# Changes to a minibinder against GlcG

The target is the bacterial protein GlcG.

Target sequence: MTMITMDEARALITFAQTEAVKIGKPMTVVVVDTGGFVVCTDRMDGARPLTPSIAHAKAYTAAIMQRPTHMLKGWAESQPGFFAQIATMGHQPIVATDGGLTLKRDGEILGGIGISGGFGHEDEEICLAALNGLGYDTNFAQWNDLRQKPKG

Starting binder: MLTREEDEEEFRATHRRLLEELNRAIEAAARGEEESLEDFQEAVDRVQRNIFEYYRRQGLVPAEVQ

The two are predicted to dock like this:
């Protein structure tokens, strides 16, 4: 297993930026390694100033939590206080929103990608398009417990 | 002394194990198990420390940076 490279991260960002141009929405794209350390971050001209921080949090979350950020929504909704504590345990915020995807190849986790600048579904759709277009895995493990309330 | 290839293989094996442990800690935290918050934090720290040490041995991070 090799860490995601700068060249791979740039290819992902270029693909995502091309898709963002097609919908007329400037975005920030962040790619991190499996420890959540930034490999590349590019803010398109016109993307709002907070989009780098938001995209970084999405990428970080997807890498550390090992699943798309949207899969955390059920947990955040059912246990908001506990999730808020979890959210502060990393070196970046852990967020339960759309637009962060785990980077995987051949079943191996390589890091995470996050996008901010559009609606949540647009951010996530662009992430998925980049992964598909460049041959990364898009079959994420189904989260069978994160959307359930604790048993008890 | 490990060769570069042996060092990569050792990192890969350890890293995969730590990622599996982190995932189990995430699931335990989602179930609300006791001590799961502390276990999650420790699992995250182990993953990040292992990666930081890997970069440090390659000379990509100064020894005085965490």
């Amino acid at each position: 297993m090799t860490m995601i490279t700068m060249d791979e991260a740039r290819a992902l960002i270029t693909f995502a930026q091309t898709e963002a141009v097609k919908i007329g929405k400037p975005m920030t794209v962040v790619v991190v390694d499996t420890g959540g350390f930034v490999v590349c971050t590019d803010r398109m001209d016109g993307a709002r100033p907070l989009t780098p921080s938001i995209a970084h949090a999405k990428a970080y979350t997807a890498a550390i939590m090992q699943r798309p950020t949207h899969m955390l929504k059920g947990w955040a909704e059912s246990q908001p206080g506990f999730f808020a504590q979890i959210a502060t345990m990393g070196h970046q915020p852990i967020v339960a929103t759309d637009g962060g995807l785990t980077l995987k190849r051949d079943g191996e986790i390589l890091g995470g990608i996050g996008i901010s600048g559009g609606f949540g579904h647009e951010d996530e759709e662009i992430c998925l398009a980049a992964l598909n277009g460049l041959g990364y895995d898009t079959n994420f493990a189904q989260w069978n417990d994160l959307r359930q309330k604790p048993k008890g | 002394m490990l060769t570069r290839e042996e060092d990569e293989e050792e990192f890969r094996a350890t890293h995969r194990r730590l990622l599996e442990e982190l995932n189990r800690a995430i699931e335990a935290a989602a179930r609300g198990e006791e001590e799961s918050l502390e276990d999650f934090q420790e699992a995250v720290d182990r993953v990040q420390r292992n990666i930081f040490e890997y970069y440090r041995r390659q000379g990509l991070v100064p020894a005085e940076v965490q």

All structures and effects on binding are computational predictions, not measurements.

## 1. L19R

The L19R mutant is predicted to bind about as well as the starting design, which remains the baseline. Leucine, in helix 1, packs against the target's Q66 and hydrogen-bonds to it through the backbone. Arginine keeps both contacts, reaches the target's I109, and adds hydrogen bonds to Q66 and the backbones of T34 and A63. The binder's H15 loses its bond to T34, which may offset these gains.

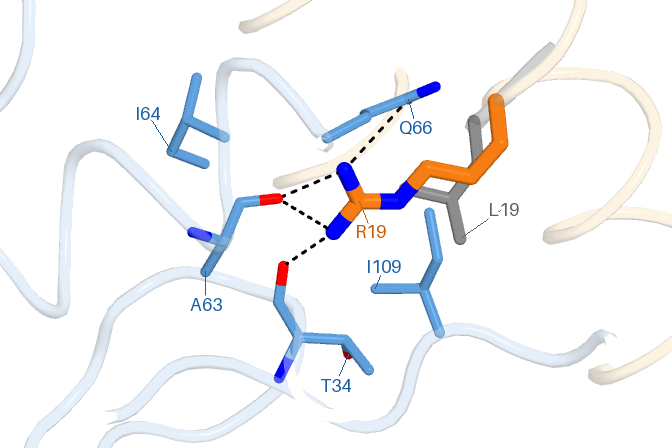
L19R near the target's T34, A63, Q66 and I109, with the old side chain gray, the new one orange and target residues blue. Dashes in these pictures mark polar contacts in a single prediction; some don't hold up in repeat predictions, and the text doesn't count them.

## 2. I51L

The I51L substitution enhances predicted affinity and becomes the baseline. Isoleucine, in helix 2, lies against the target's M3, T34 and F37. Leucine keeps M3 and F37, while the binder's L19 takes up contact with T34. Moving the side-chain branch away from the backbone may suit the helix and this largely nonpolar patch.

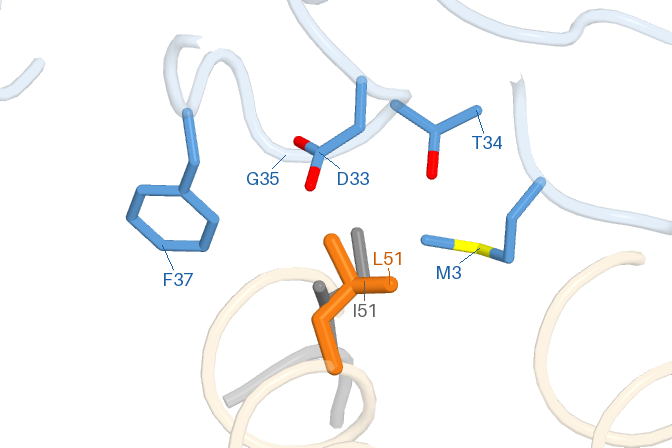
I51L beside the target's M3, T34 and F37.

## 3. L19N

The computed verdict on L19N is strongly detrimental, and the baseline stands. Asparagine keeps the backbone hydrogen bond to the target's Q66 and adds another, but gives up leucine's packing on T34. So small an exchange does not explain so large a loss.

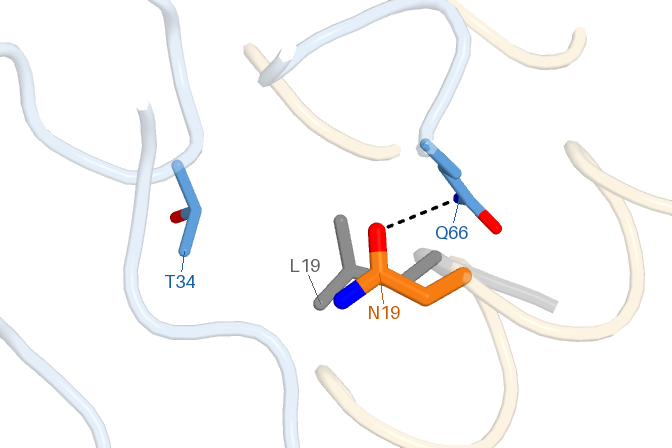
L19N with the target's T34 and Q66.

## 4. Y55R

Following Y55R, the binder is expected to bind more strongly, and the change is kept. Tyrosine, in helix 2, hydrogen-bonds to the target's D33. Arginine makes a salt bridge there and also rests against the target's M3. The gain plausibly comes from a side chain whose charged tip complements the acid while its stem covers methionine.

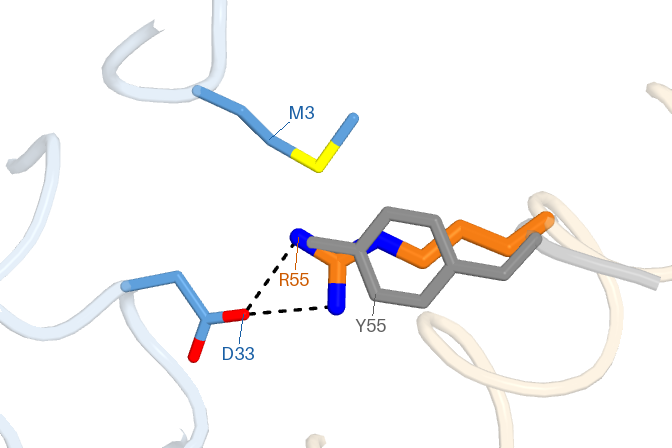
Y55R with the target's M3 and D33.

## 5. Q48H

With Q48H, the binder appears in the model to bind less tightly, so the change is set aside. Glutamine, in helix 2, packs on the target's G35 and F37 and hydrogen-bonds to the G35 backbone. Histidine keeps F37 and both touches and hydrogen-bonds to the target's H91, but leaves G35. Losing that backbone anchor may be the cost in this setting.

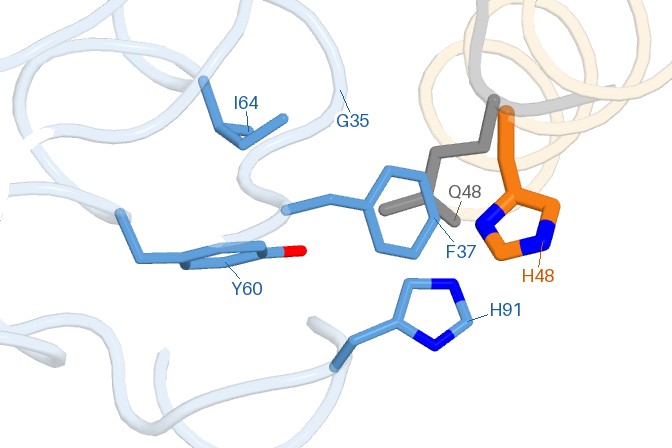
Q48H among the target's G35, F37 and H91.

## 6. V44I

If the binder acquires V44I, the complex is predicted to be less stable, and valine stays. Both side chains pack from helix 2 against the target's I64, so the extra carbon finds no new partner. Elsewhere, several contacts form while the binder's I26 leaves the target's W75. These shifts offer no clear cause.

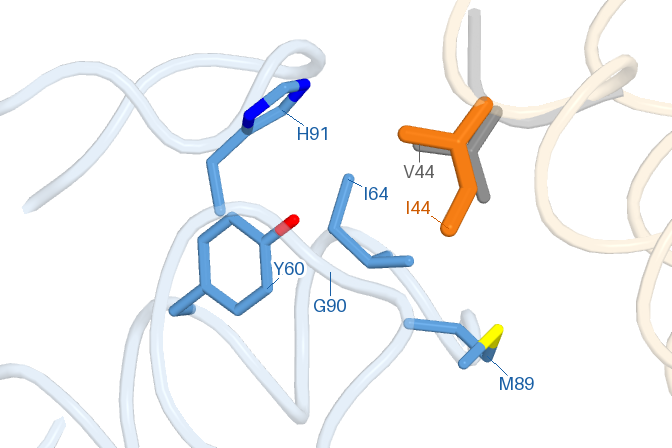
V44I near the target's Y60, I64 and M89.

## 7. F11W, E27A, G32D and F40Y

The mutant combining F11W, E27A, G32D and F40Y is predicted to bind far worse and is discarded. The model cannot place it reliably on the target. In the baseline, F11 rests on the target's M3, E27 has no consistent partner, and the loop residue G32 only grazes Q79. F40 lies against the target's I64, M65 and I94, a nonpolar surface where a tyrosine hydroxyl could be costly, but no single change can be blamed.

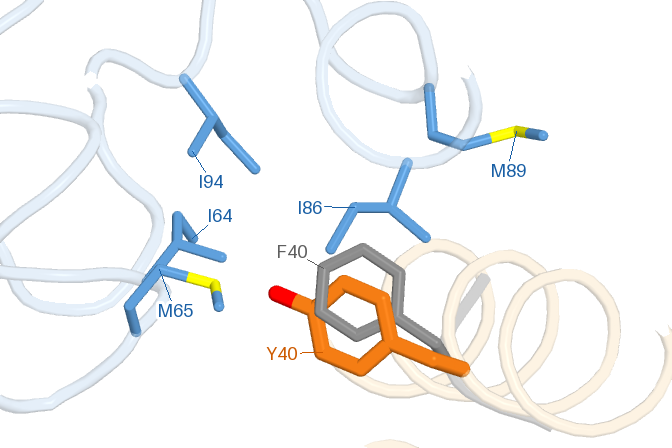
F40Y near the target's I64, M65 and I94, with the mutant superimposed on the baseline's pose.

## 8. I26R

The I26R substitution sharply reduces predicted affinity and is not kept. Isoleucine, in helix 1, packs against the target's M65 and W75; with arginine, no dependable binding geometry emerges. A long, charged side chain probably fits poorly against these hydrophobic partners, especially with the target's R67 nearby.

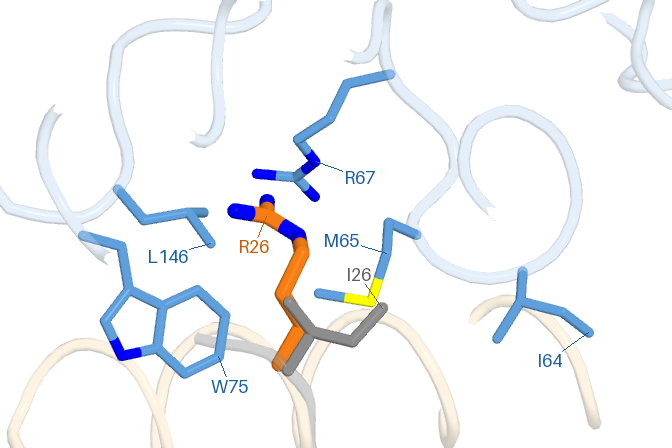
I26R near the target's M65, R67 and W75, with the mutant superimposed on the baseline's pose.

## 9. R12P

The R12P mutant is computed to be detrimental, leaving the baseline unchanged. Arginine touches the target's T2, whereas proline touches M1, and the binder's H15 loses its packing on T34. Proline lacks the amide hydrogen needed for helical hydrogen bonding, so it may distort helix 1.

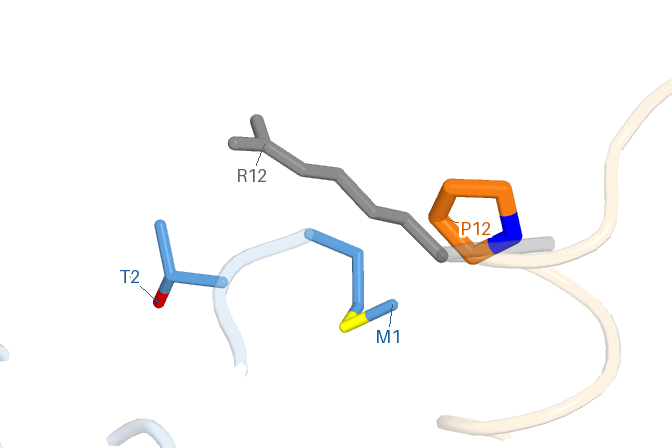
R12P beside the target's M1 and T2.

## 10. R12K, L19R, Q48H and L51V

Following R12K, L19R, Q48H and L51V together, predicted binding is stronger, and all four enter the baseline. K12 touches the target's M1 in place of T2. R19 adds hydrogen bonds to the target's T34, A63 and Q66, and packs on Q66 and I109. V51 trades the target's M3 for T34, G35 and F37.

H48 now retains the bond to the target's G35 backbone, bonds to Y60, and packs among F37, Y60, I64 and H91. The smaller valine one helical turn away may let it settle differently, although no change is isolated here. Alone, L19R is neutral and Q48H unfavorable, so single results need not predict a combination.

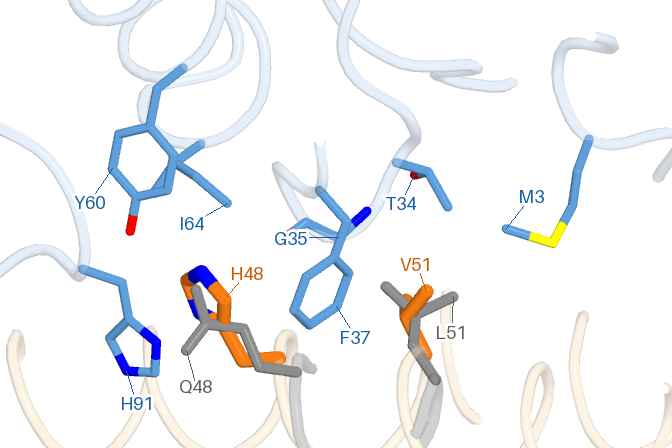
Q48H and L51V near the target's G35, F37, Y60 and H91.

## 11. Q41K and E42R

With Q41K and E42R, the modelled binder appears to hold the target more tightly, and both are carried forward. In helix 2, lysine packs on the target's M89 as glutamine does, and neither residue at position 42 has a lasting target contact. The contacts do not explain the gain. Added positive charge may help, but the two contributions cannot be separated.

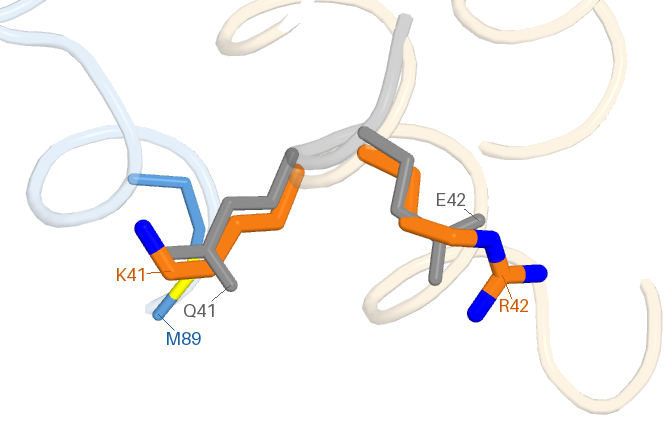
Q41K and E42R with the target's M89.

## 12. K41R

If the binder acquires K41R, the complex is expected to be as stable as before, so lysine stays. Both residues carry a positive charge and lie against the target's M89, which probably makes them interchangeable here.

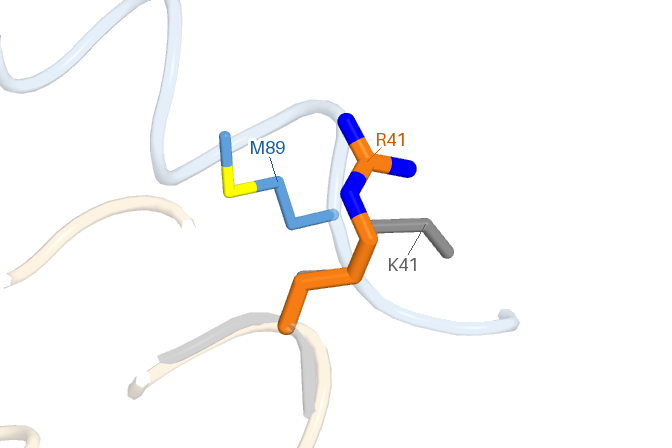
K41R beside the target's M89.

## 13. A29E, R31E, S36D and L37H

The mutant carrying A29E, R31E, S36D and L37H is predicted to bind much worse and is dropped. At binder position 29, glutamate keeps the target's W75 but trades F82 for I86. H37 retains leucine's contacts with the target's F82, Q85, I86 and M89, adding a hydrogen bond to Q85. E31 gains a backbone bond to the target's R147, while D36 loses serine's marginal contact with F82.

Polar groups on this hydrophobic patch may cost more in lost hydration than the new bonds repay. The mutant is also considerably more negative, and the causes remain entangled.

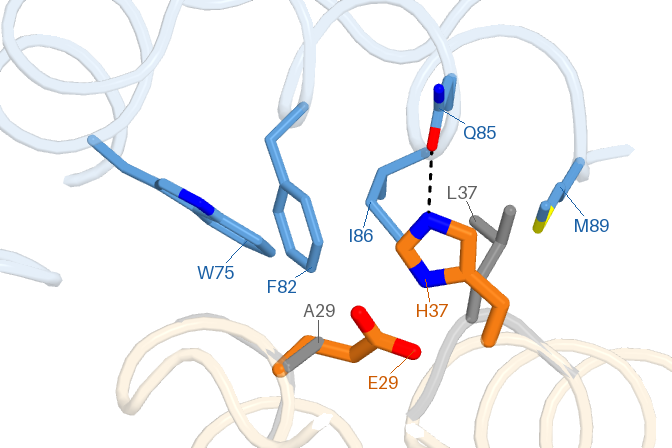
L37H and A29E against the target's W75, F82, I86 and M89.

## 14. R19T

The R19T substitution is neutral for predicted affinity, and arginine is retained. Threonine loses the salt bridge that arginine makes to the target's E108 in this baseline, but preserves the backbone hydrogen bond to Q66. The salt bridge therefore seems dispensable, perhaps because water competes for both charges.

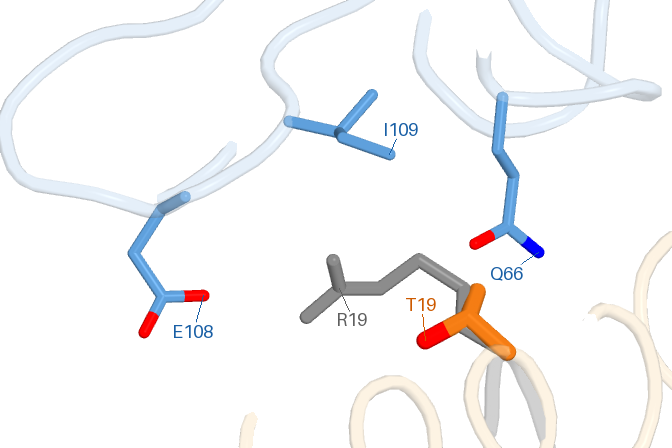
R19T near the target's Q66, E108 and I109.

## 15. A29R

The computed verdict on A29R is detrimental, and alanine stays. Arginine preserves alanine's packing from helix 1 on the target's W75 and F82 and adds hydrogen bonds to Q79. However, the binder's L37 loses the target's I86 and M89, and F40 loses I94. The new polar contacts seem a poor exchange for hydrophobic packing along helix 2.

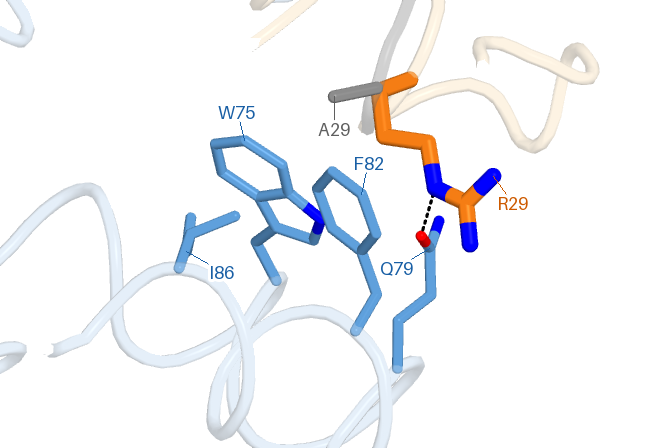
A29R among the target's W75, Q79, F82 and I86.

## 16. A29L and V44I

Following A29L and V44I, the binder is predicted to bind about as strongly as before, and neither is adopted. L29 keeps the target's W75 and F82 and adds I86, while I44 keeps I64 and adds G90. The binder's L37 loses the target's Q85 and I86, so the added bulk may simply redistribute packing.

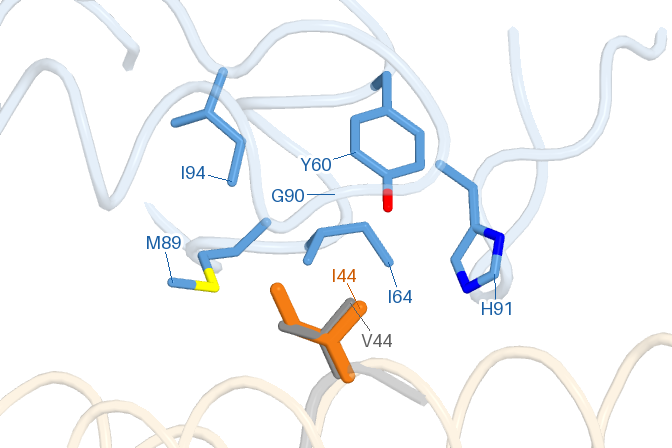
V44I near the target's I64 and G90.

## The resulting binder

The best design is mutant 11, which is predicted to bind far better than the start, with a confidently modelled interface. It carries R12K, L19R, Q41K, E42R, Q48H, I51V and Y55R.

Final sequence: MLTREEDEEEFKATHRRLREELNRAIEAAARGEEESLEDFKRAVDRVHRNVFEYRRRQGLVPAEVQ

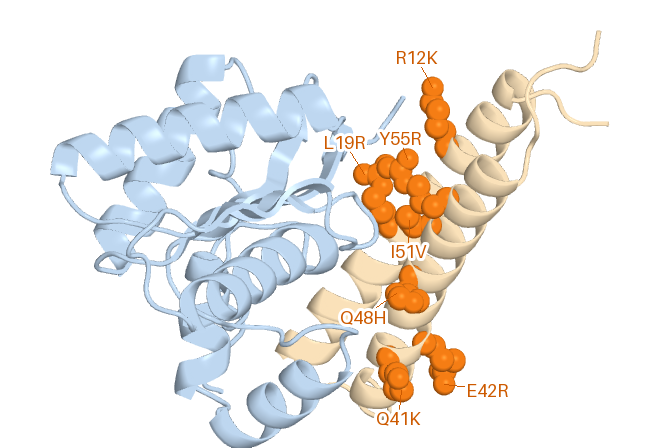
The final complex, with the target pale blue, the binder pale orange and side chains that differ from the start shown as orange spheres.

## What the predictions favor

The predictions favor a nonpolar binder face, formed by L22, I26, A29, A30, L37, F40 and V44, against the target's I64, M65, W75, F82, I86, M89 and I94. Every mutant that places a charged or more polar side chain on this face fares worse, though some carry other changes too. Extra nonpolar bulk at positions 29 and 44 brings no benefit.

Near the target's M3 and F37, they favor leucine at binder position 51, or valine in combination, and arginine at 55 to pair with the target's D33. Histidine at 48 is favorable only as part of the group in mutant 10. Lysine or arginine suits position 41, with arginine at 42.

In helix 1, binder position 19 holds the target's Q66 through its backbone and tolerates leucine, arginine or threonine in the settings tried. Asparagine there and proline at 12 are best avoided, as is adding hydrogen bonds at the expense of hydrophobic packing.